# Tuning a minibinder against a luciferase-like monooxygenase

The target is a luciferase-like monooxygenase from Neorhizobium sp. S3-V5DH, possibly just one domain of the protein. Its binding site consists of a β-strand, the helices beside it and the loops joining them. All structures here came from modelling, and effects on binding were calculated from those models, not measured.

Target sequence: MLLGAALTKQTAAWIGEWADGMVTVRKPMNEMKQMLEAFRTSGGAKKPLALQVQVSWAPTIDEARMAAWHEWRNAAVKPDLLAELKTPAEFDAASREVTLEEIDNFIPLITRGTELFDLVEECAACGFEEVYIHNVSRDQHGFMRFVAEQMFRPELRNG

Starting binder: SIDIPLIIDLPLSVEEFKKKLKELGLSGSILDKDGRVSSIKDLPDYVVYVYLEDGKVVFHFKPK

Folding the sequences together gives this model.
Amino acid sequence: MLLGAALTKQTAAWIGEWADGMVTVRKPMNEMKQMLEAFRTSGGAKKPLALQVQVSWAPTIDEARMAAWHEWRNAAVKPDLLAELKTPAEFDAASREVTLEEIDNFIPLITRGTELFDLVEECAACGFEEVYIHNVSRDQHGFMRFVAEQMFRPELRNG
Amino acid sequence: SIDIPLIIDLPLSVEEFKKKLKELGLSGSILDKDGRVSSIKDLPDYVVYVYLEDGKVVFHFKPK
Repeated sequence: MLLGAALTKQTAAWIGEWADGMVTVRKPMNEMKQMLEAFRTSGGAKKPLALQVQVSWAPTIDEARMAAWHEWRNAAVKPDLLAELKTPAEFDAASREVTLEEIDNFIPLITRGTELFDLVEECAACGFEEVYIHNVSRDQHGFMRFVAEQMFRPELRNG
Repeated sequence: SIDIPLIIDLPLSVEEFKKKLKELGLSGSILDKDGRVSSIKDLPDYVVYVYLEDGKVVFHFKPK
């Protein structure tokens, strides 16, 4: 099985012609739907879809926003394939100083288990059969505890 | 005088990740083909895999 990686609807349409499935990175829902339609209409209608999602988790929204801003800037200065495939607007944001207000447009801020669950449900509803959640903040221990306590053991949260 | 705060949380080592999995009751660890330690959680609507990638935890949700 060969999955094609696409960050634009043009690449998604091309991949639909030859790949066994597609992997992409989360974008605003209207843009993501356009990519999915391009992949599906070019030959990918019944092929598997995988999504990589970057979130910023912290106990409070202000901490999550600050973490996202710091990590976004660090990722923007590292060369990688995904940075080369970003849209011109996303590339401009990554290569210039991104404000705290702008970061919400690129990285979902998560503080509650319902927010993360709703995000995963939204992705599954689009037809993604595999959803990979990455936390860009530095508190990976806290993120693991958060998911375990608020998504894996809902009876403890509601007790 | 104001000190610049140091970054407190470092990327997870494999050993720290394994310890945290055990603390959270997720210690059904499996080595994948690349030698990564992972765990699996079966939820009503998803199977979830948990693994480490470049010092960061990844939660892989697969809808049932």

The binder has 64 residues, so any higher residue number belongs to the target. Its fourth strand paired with the target's strand at V131 and I133, while its first helix lay against the target helix carrying H141, M144 and R145. Each variant was compared with the baseline, the best design up to that point.

## The binder's sheet and the target's strand

The first variant was K41R/Y51V. In the starting binder, K41 rested against the target's F152, and Y51 against Y132. The swaps were predicted to weaken binding greatly, and no reliable pose emerged. Valine may have been too short to reach Y132, although the bulkier charged tip of arginine could also have contributed.

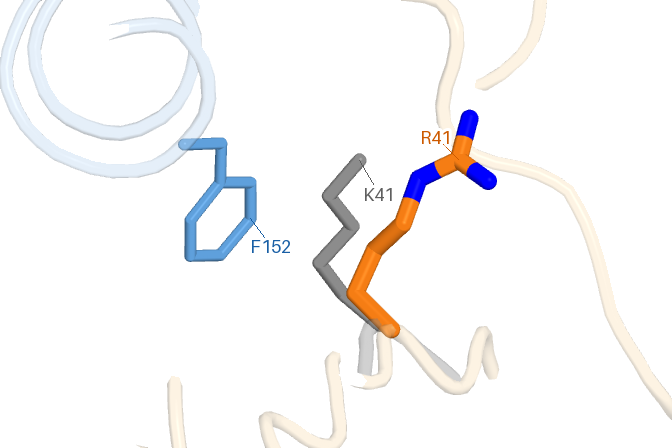
K41R near the target's F152, with the variant overlaid on the earlier pose, the old side chain in gray, the new one in orange and target residues in blue. Dashes in these pictures mark polar contacts in a single prediction; only those that persist from model to model count as bonds in the text.

V57H/F59V altered the fourth strand. V57 touched F143 and M144 and made a backbone hydrogen bond to Q140, while F59 paired with I133 and set its ring among F143, M144, V147 and F152. Computed binding fell steeply, with no dependable placement of the binder. Shrinking F59 probably left a cavity, and histidine brought polarity to a greasy surface.

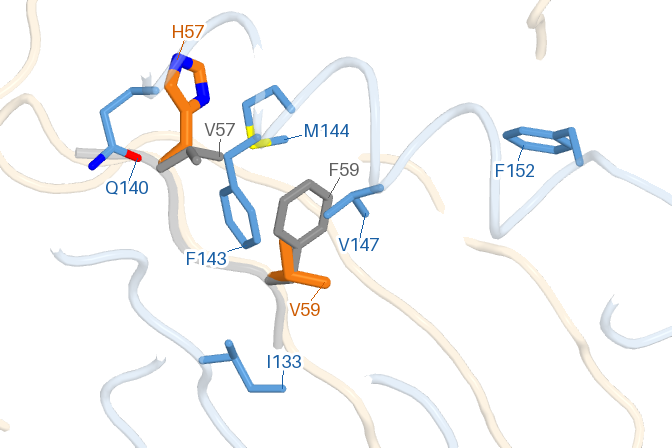
V57H and F59V with the target's I133, Q140, F143, M144, V147 and F152.

F59Y/H60I added a hydroxyl to that same ring and replaced H60, which lay on E130 and Y132 and hydrogen-bonded to E130. The calculation strongly disfavored the pair and settled on no convincing complex. A hydroxyl is costly to bury without a partner, which may explain the result, though isoleucine also gave up histidine's ability to hydrogen-bond.

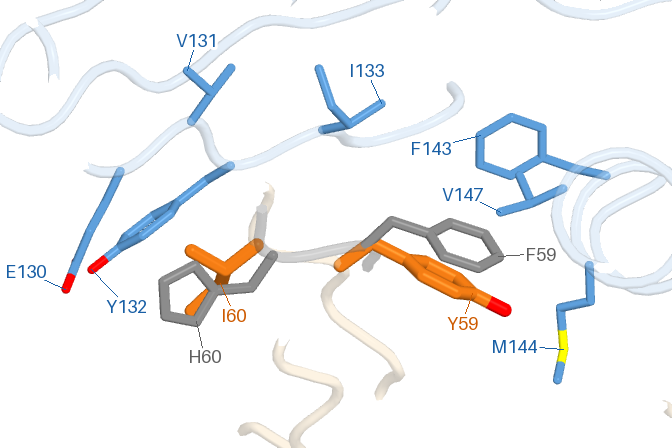
F59Y and H60I beside the target's E130 to I133, F143, M144 and V147.

In K56S/K62R, one lysine had formed a salt bridge with E71 and touched Q140; the other, K62, only grazed E129. Predicted binding was sharply reduced, and the pose became uncertain. Serine could not replace the charge or reach of K56, making it the more plausible cause, but the swaps were not tested apart.

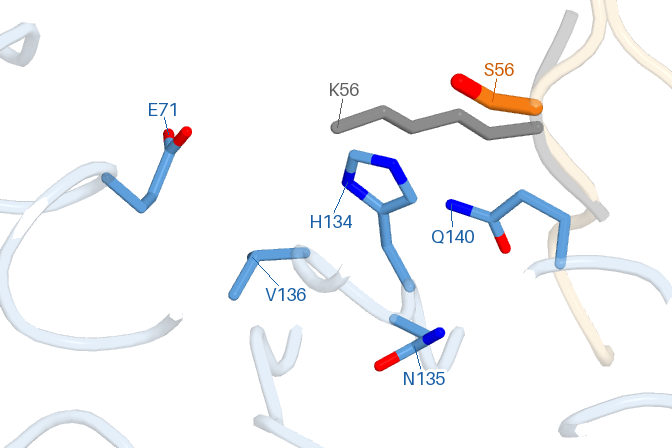
K56S with the target's E71, H134, N135, V136 and Q140.

## The helix face around M144

L12M/D42E changed a loop leucine lying against Q140 and H141, along with an aspartate that had no lasting target contact. The variant was predicted to strengthen binding and became the baseline. M12 kept the leucine's contacts and also reached M144, while E42 stayed clear of the target. Methionine's longer, flexible side chain offered a likely explanation, though an indirect effect of E42 remained possible.

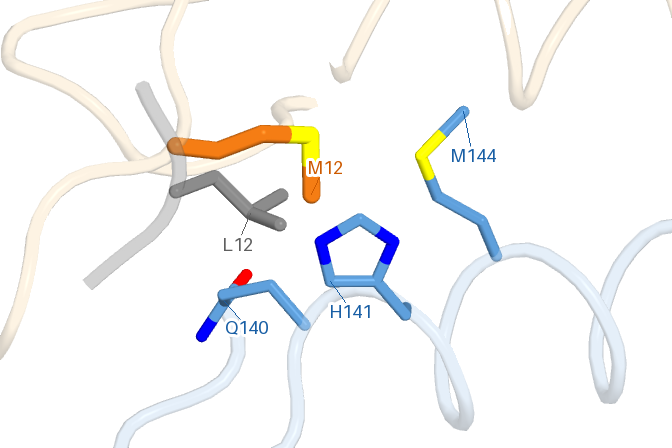
L12M against the target's Q140, H141 and M144.

F17D/Y46H/H60N touched separate patches. F17 sat on M144, Y46 covered F117, V120 and E121 and hydrogen-bonded to E121, and H60 bonded to E130. Computed binding dropped a long way, leaving no trustworthy pose. A charged aspartate seemed ill suited to replace a ring on methionine, and histidine offered less surface than Y46. The effect of N60 could not be separated out.

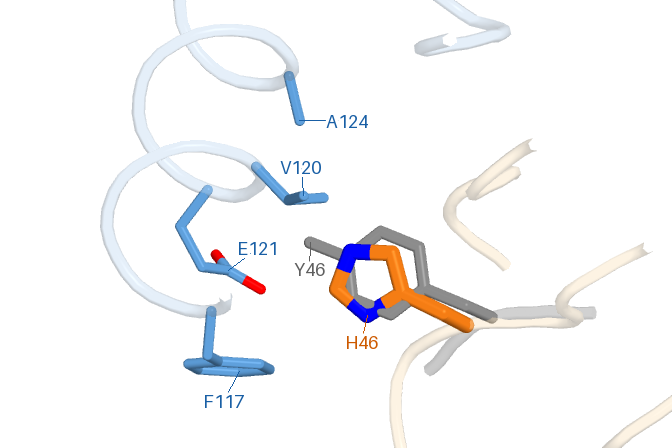
Y46H near the target's F117, V120, E121 and A124.

M12L/K20I/Y51K undid the methionine on Q140, H141 and M144. It also replaced K20, which lay on H141 and M144 near the like-charged R145, and Y51, now only brushing Y132. This combination was heavily disfavored by the calculation. The binder shifted to a different pose, where I20 still touched H141 and M144, L12 scarcely met M144, and K51 had no steady partner. Any relief of repulsion from R145 was apparently outweighed by the other changes.

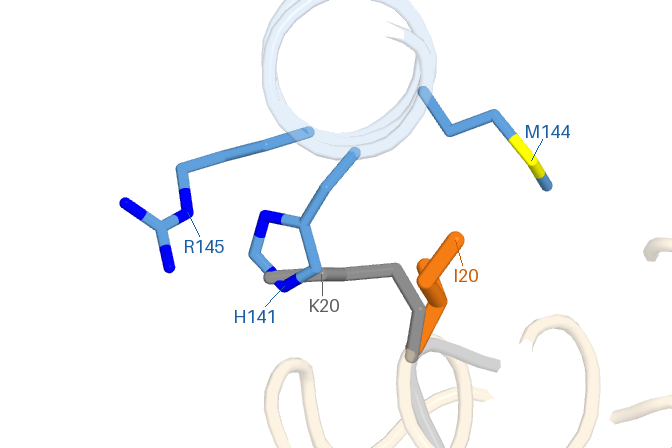
K20I beside the target's H141, M144 and R145.

## Around F152 and the central groove

K41V/Y51F returned to the lysine on F152 and the tyrosine at the edge of Y132. Predicted binding improved, and both swaps were carried forward. V41 kept the contact with F152 and F51 settled against Y132, although H60 lost its hydrogen bond to E130. Nonpolar side chains plausibly suited these aromatic partners better. The earlier valine and lysine variants at position 51 were also consistent with a need for a ring there.

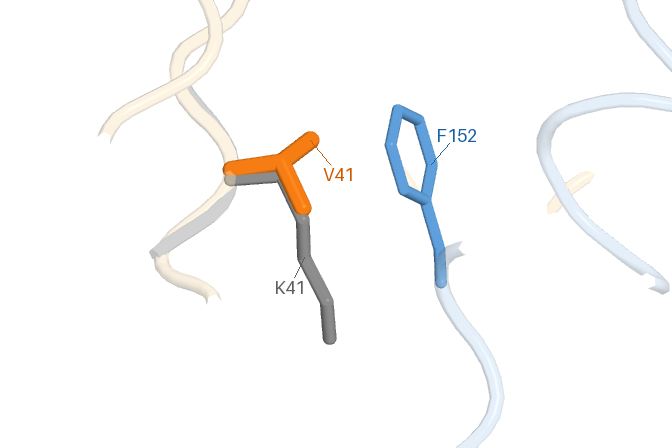
K41V next to the target's F152.

Y46R/V57I/P63H replaced the tyrosine on V120 and E121, the valine on F143 and M144, and a proline touching E129. The set was predicted to weaken binding severely. R46 did form a salt bridge with E121, and H63 a backbone hydrogen bond with E129. However, V120 and F143 lost their contacts with positions 46 and 57, M12 left M144, and the binder's V50 left F152. The new polar bonds apparently could not make up for the lost packing.

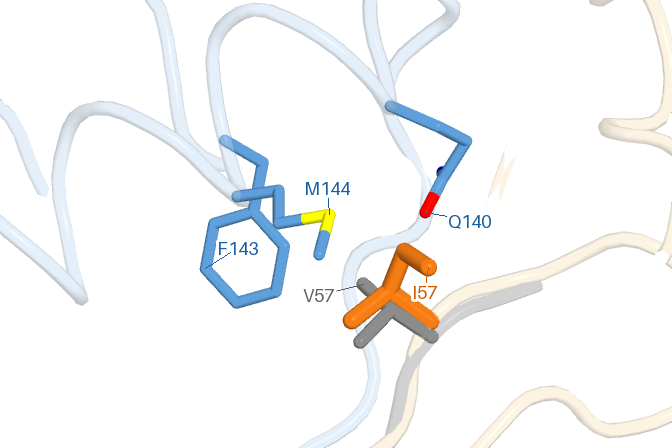
V57I with the target's Q140, F143 and M144.

L43F/V57Q enlarged a loop leucine lying on F152 and made the valine on F143 and M144 polar. Computed binding went far down, and modelling found no consistent arrangement. Phenylalanine may have crowded F152. Every replacement tried for V57 was also larger than valine, hinting at limited room, though none was made alone.

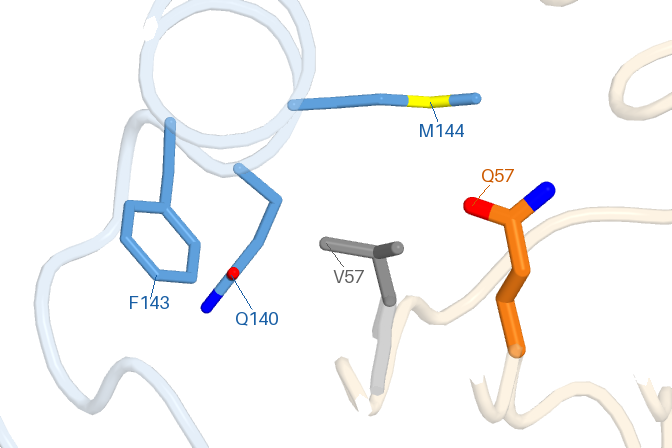
V57Q among the target's Q140, F143 and M144.

L26H/F61Y changed another leucine on F152, together with the phenylalanine that paired with V131 and nestled against V120, I133 and M151. The calculation disfavored it by a wide margin and produced no credible pose. Each swap put a polar group into a hydrophobic contact, so either could have carried a cost for shedding water.

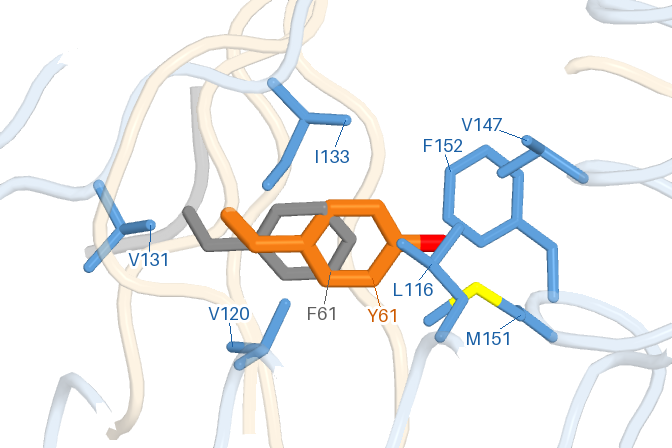
F61Y, overlaid on the earlier pose, with the target's L116, V120, V131, I133, V147, M151 and F152.

## The E130 and Y132 face of the strand

In E16L/K56Q/H60L, the outgoing E16 skimmed H141, K56 now touched just Q140, and H60 lay across E130 and Y132. Predicted binding was essentially unchanged, so the baseline stood. L60 kept the histidine's packing, Q56 hardly reached Q140, and L16 made no regular contact. K62 moved onto E130, while M12 lost H141 and V57 lost F143. These positions seemed fairly tolerant, unless gains and losses cancelled. That leucine could be accommodated at 60 also cast more suspicion on F59Y in the earlier pair.

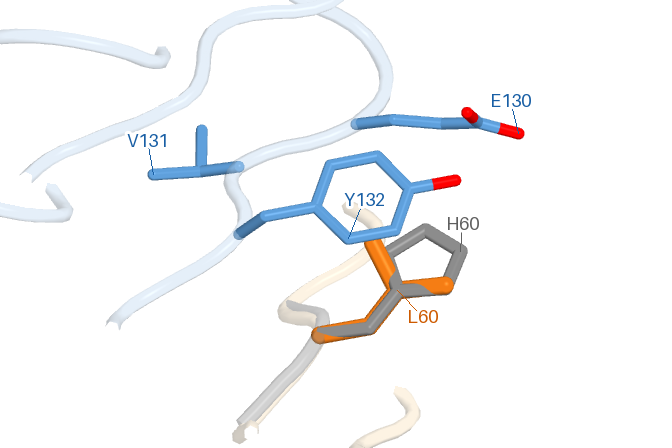
H60L over the target's E130, V131 and Y132.

M12L/V41K/F51Y restored the starting residues where M12 met Q140, H141 and M144, V41 met F152, and F51 met Y132. Computed binding went down. L12 no longer reached M144 and Y51 barely met Y132, while K41 stayed on F152. H60 regained its bond to E130 and the binder's L6 touched N74, evidently without compensating. The reversal supported M12, V41 and F51 as a group, without showing which mattered most.

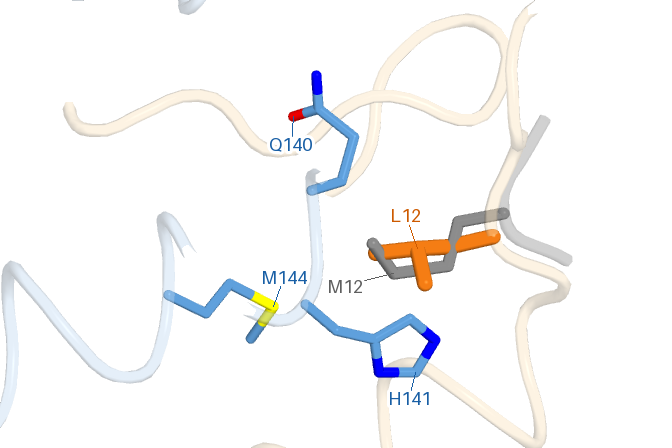
M12L with the target's Q140, H141 and M144.

I2P/H60N/K62R changed an isoleucine with no stable target contact, the histidine on E130 and Y132, and a lysine just brushing E129 and E130. The calculation favored this variant, which became the baseline. N60 hydrogen-bonded to both E130 and Y132, and R62 formed a salt bridge with E130. P2 remained out of contact, but elsewhere the binder's D9 gained a salt bridge and backbone hydrogen bond with R138, and P11 packed against R138.

Asparagine's amide and arginine's positive charge likely complemented this polar face. Both had appeared in strongly disfavored variants, suggesting that their companion swaps, or the different background, had been responsible there.

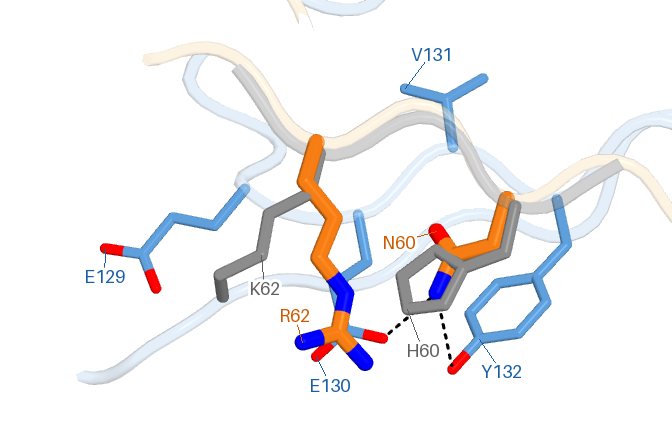
H60N and K62R with the target's E129, E130, V131 and Y132.

## The rim of the site

P11D/Y46E put acids in place of the proline on R138 and Q140 and the tyrosine on V120 and E121. Predicted binding was greatly reduced, and no well-defined complex remained. Although D11 might have attracted R138, it gave up proline's rigidity, and E46 probably repelled E121. As with histidine and arginine at 46, the loss of tyrosine's broad ring may also have mattered.

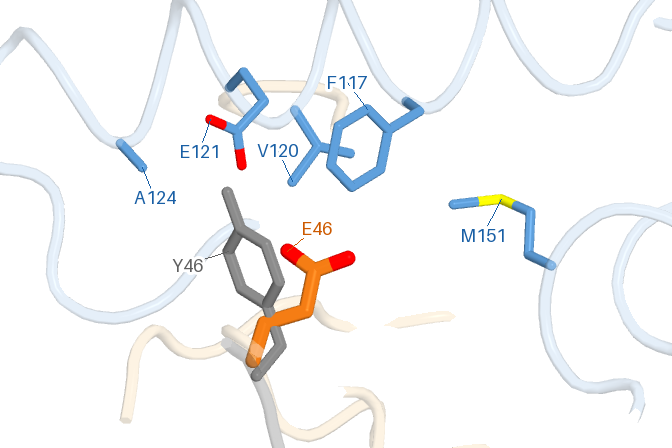
Y46E, overlaid on the earlier pose, near the target's F117, V120, E121, A124 and M151.

P5S/E16F/V47R replaced E16, by now resting on H141, and two residues without persistent target contacts. These swaps were predicted to weaken binding and were not kept. The binder adopted another pose, with F16 on M144 and R145, the backbone of S5 bonded to E129 and V131, and R47 unengaged. The contacts alone did not explain why this arrangement fared worse.

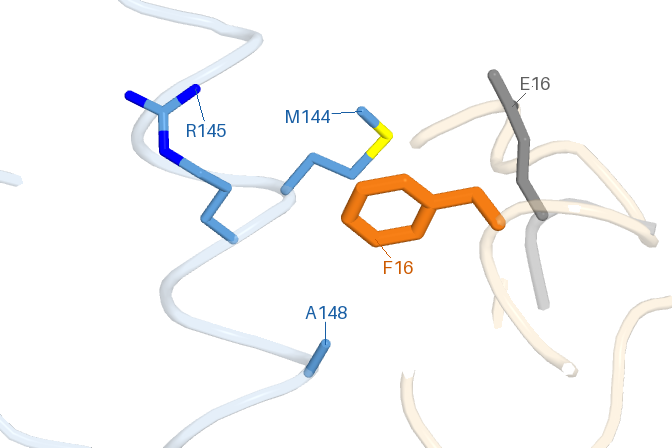
E16F with the target's M144, R145 and A148, the old binder overlaid on the new pose.

## What the site asks of a binder

The best design carried I2P/L12M/K41V/D42E/Y51F/H60N/K62R. Its modelled interface was confident, and its predicted binding was much stronger than that of the starting binder.

Final binder: SPDIPLIIDLPMSVEEFKKKLKELGLSGSILDKDGRVSSIVELPDYVVYVFLEDGKVVFNFRPK

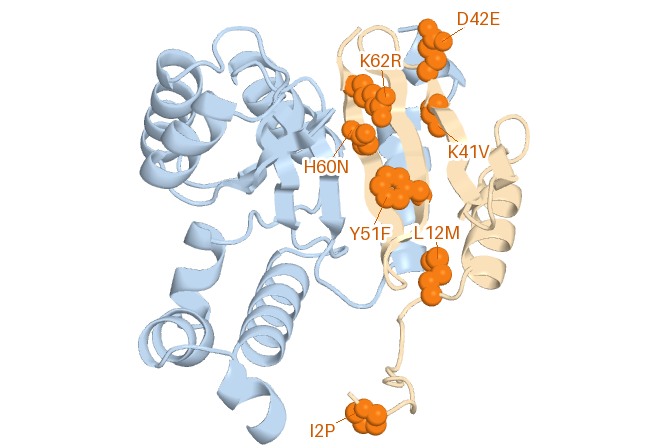
The final complex, with the target in pale blue, the binder in pale orange and side chains that differ from the start as orange spheres.

The predictions favored a binder strand paired with the target's V131 and I133, with two distinct faces. On the hydrophobic face, they favored compact V57 on F143 and M144, F59 among F143, M144, V147 and F152, and F61 against V120, I133 and M151. On the other, they favored F51 on Y132, with N60 and R62 offering hydrogen bonds and a positive charge to E130.

Around that strand, the preferred designs covered M144 with M12, F17, L21 and L24, and F152 with aliphatic side chains at 26, 41, 43, 48 and 50. They kept Y46 on V120 and E121, and D9 and P11 beside R138.

Because the swaps came in groups, individual preferences remained inferences. The calculations argued against polar groups at 17, 26, 57, 59 and 61, extra bulk at 43 or 57, a smaller side chain at 59, and giving up the large ring at 46 or 51. They did not favor new polar bonds gained at the expense of hydrophobic packing.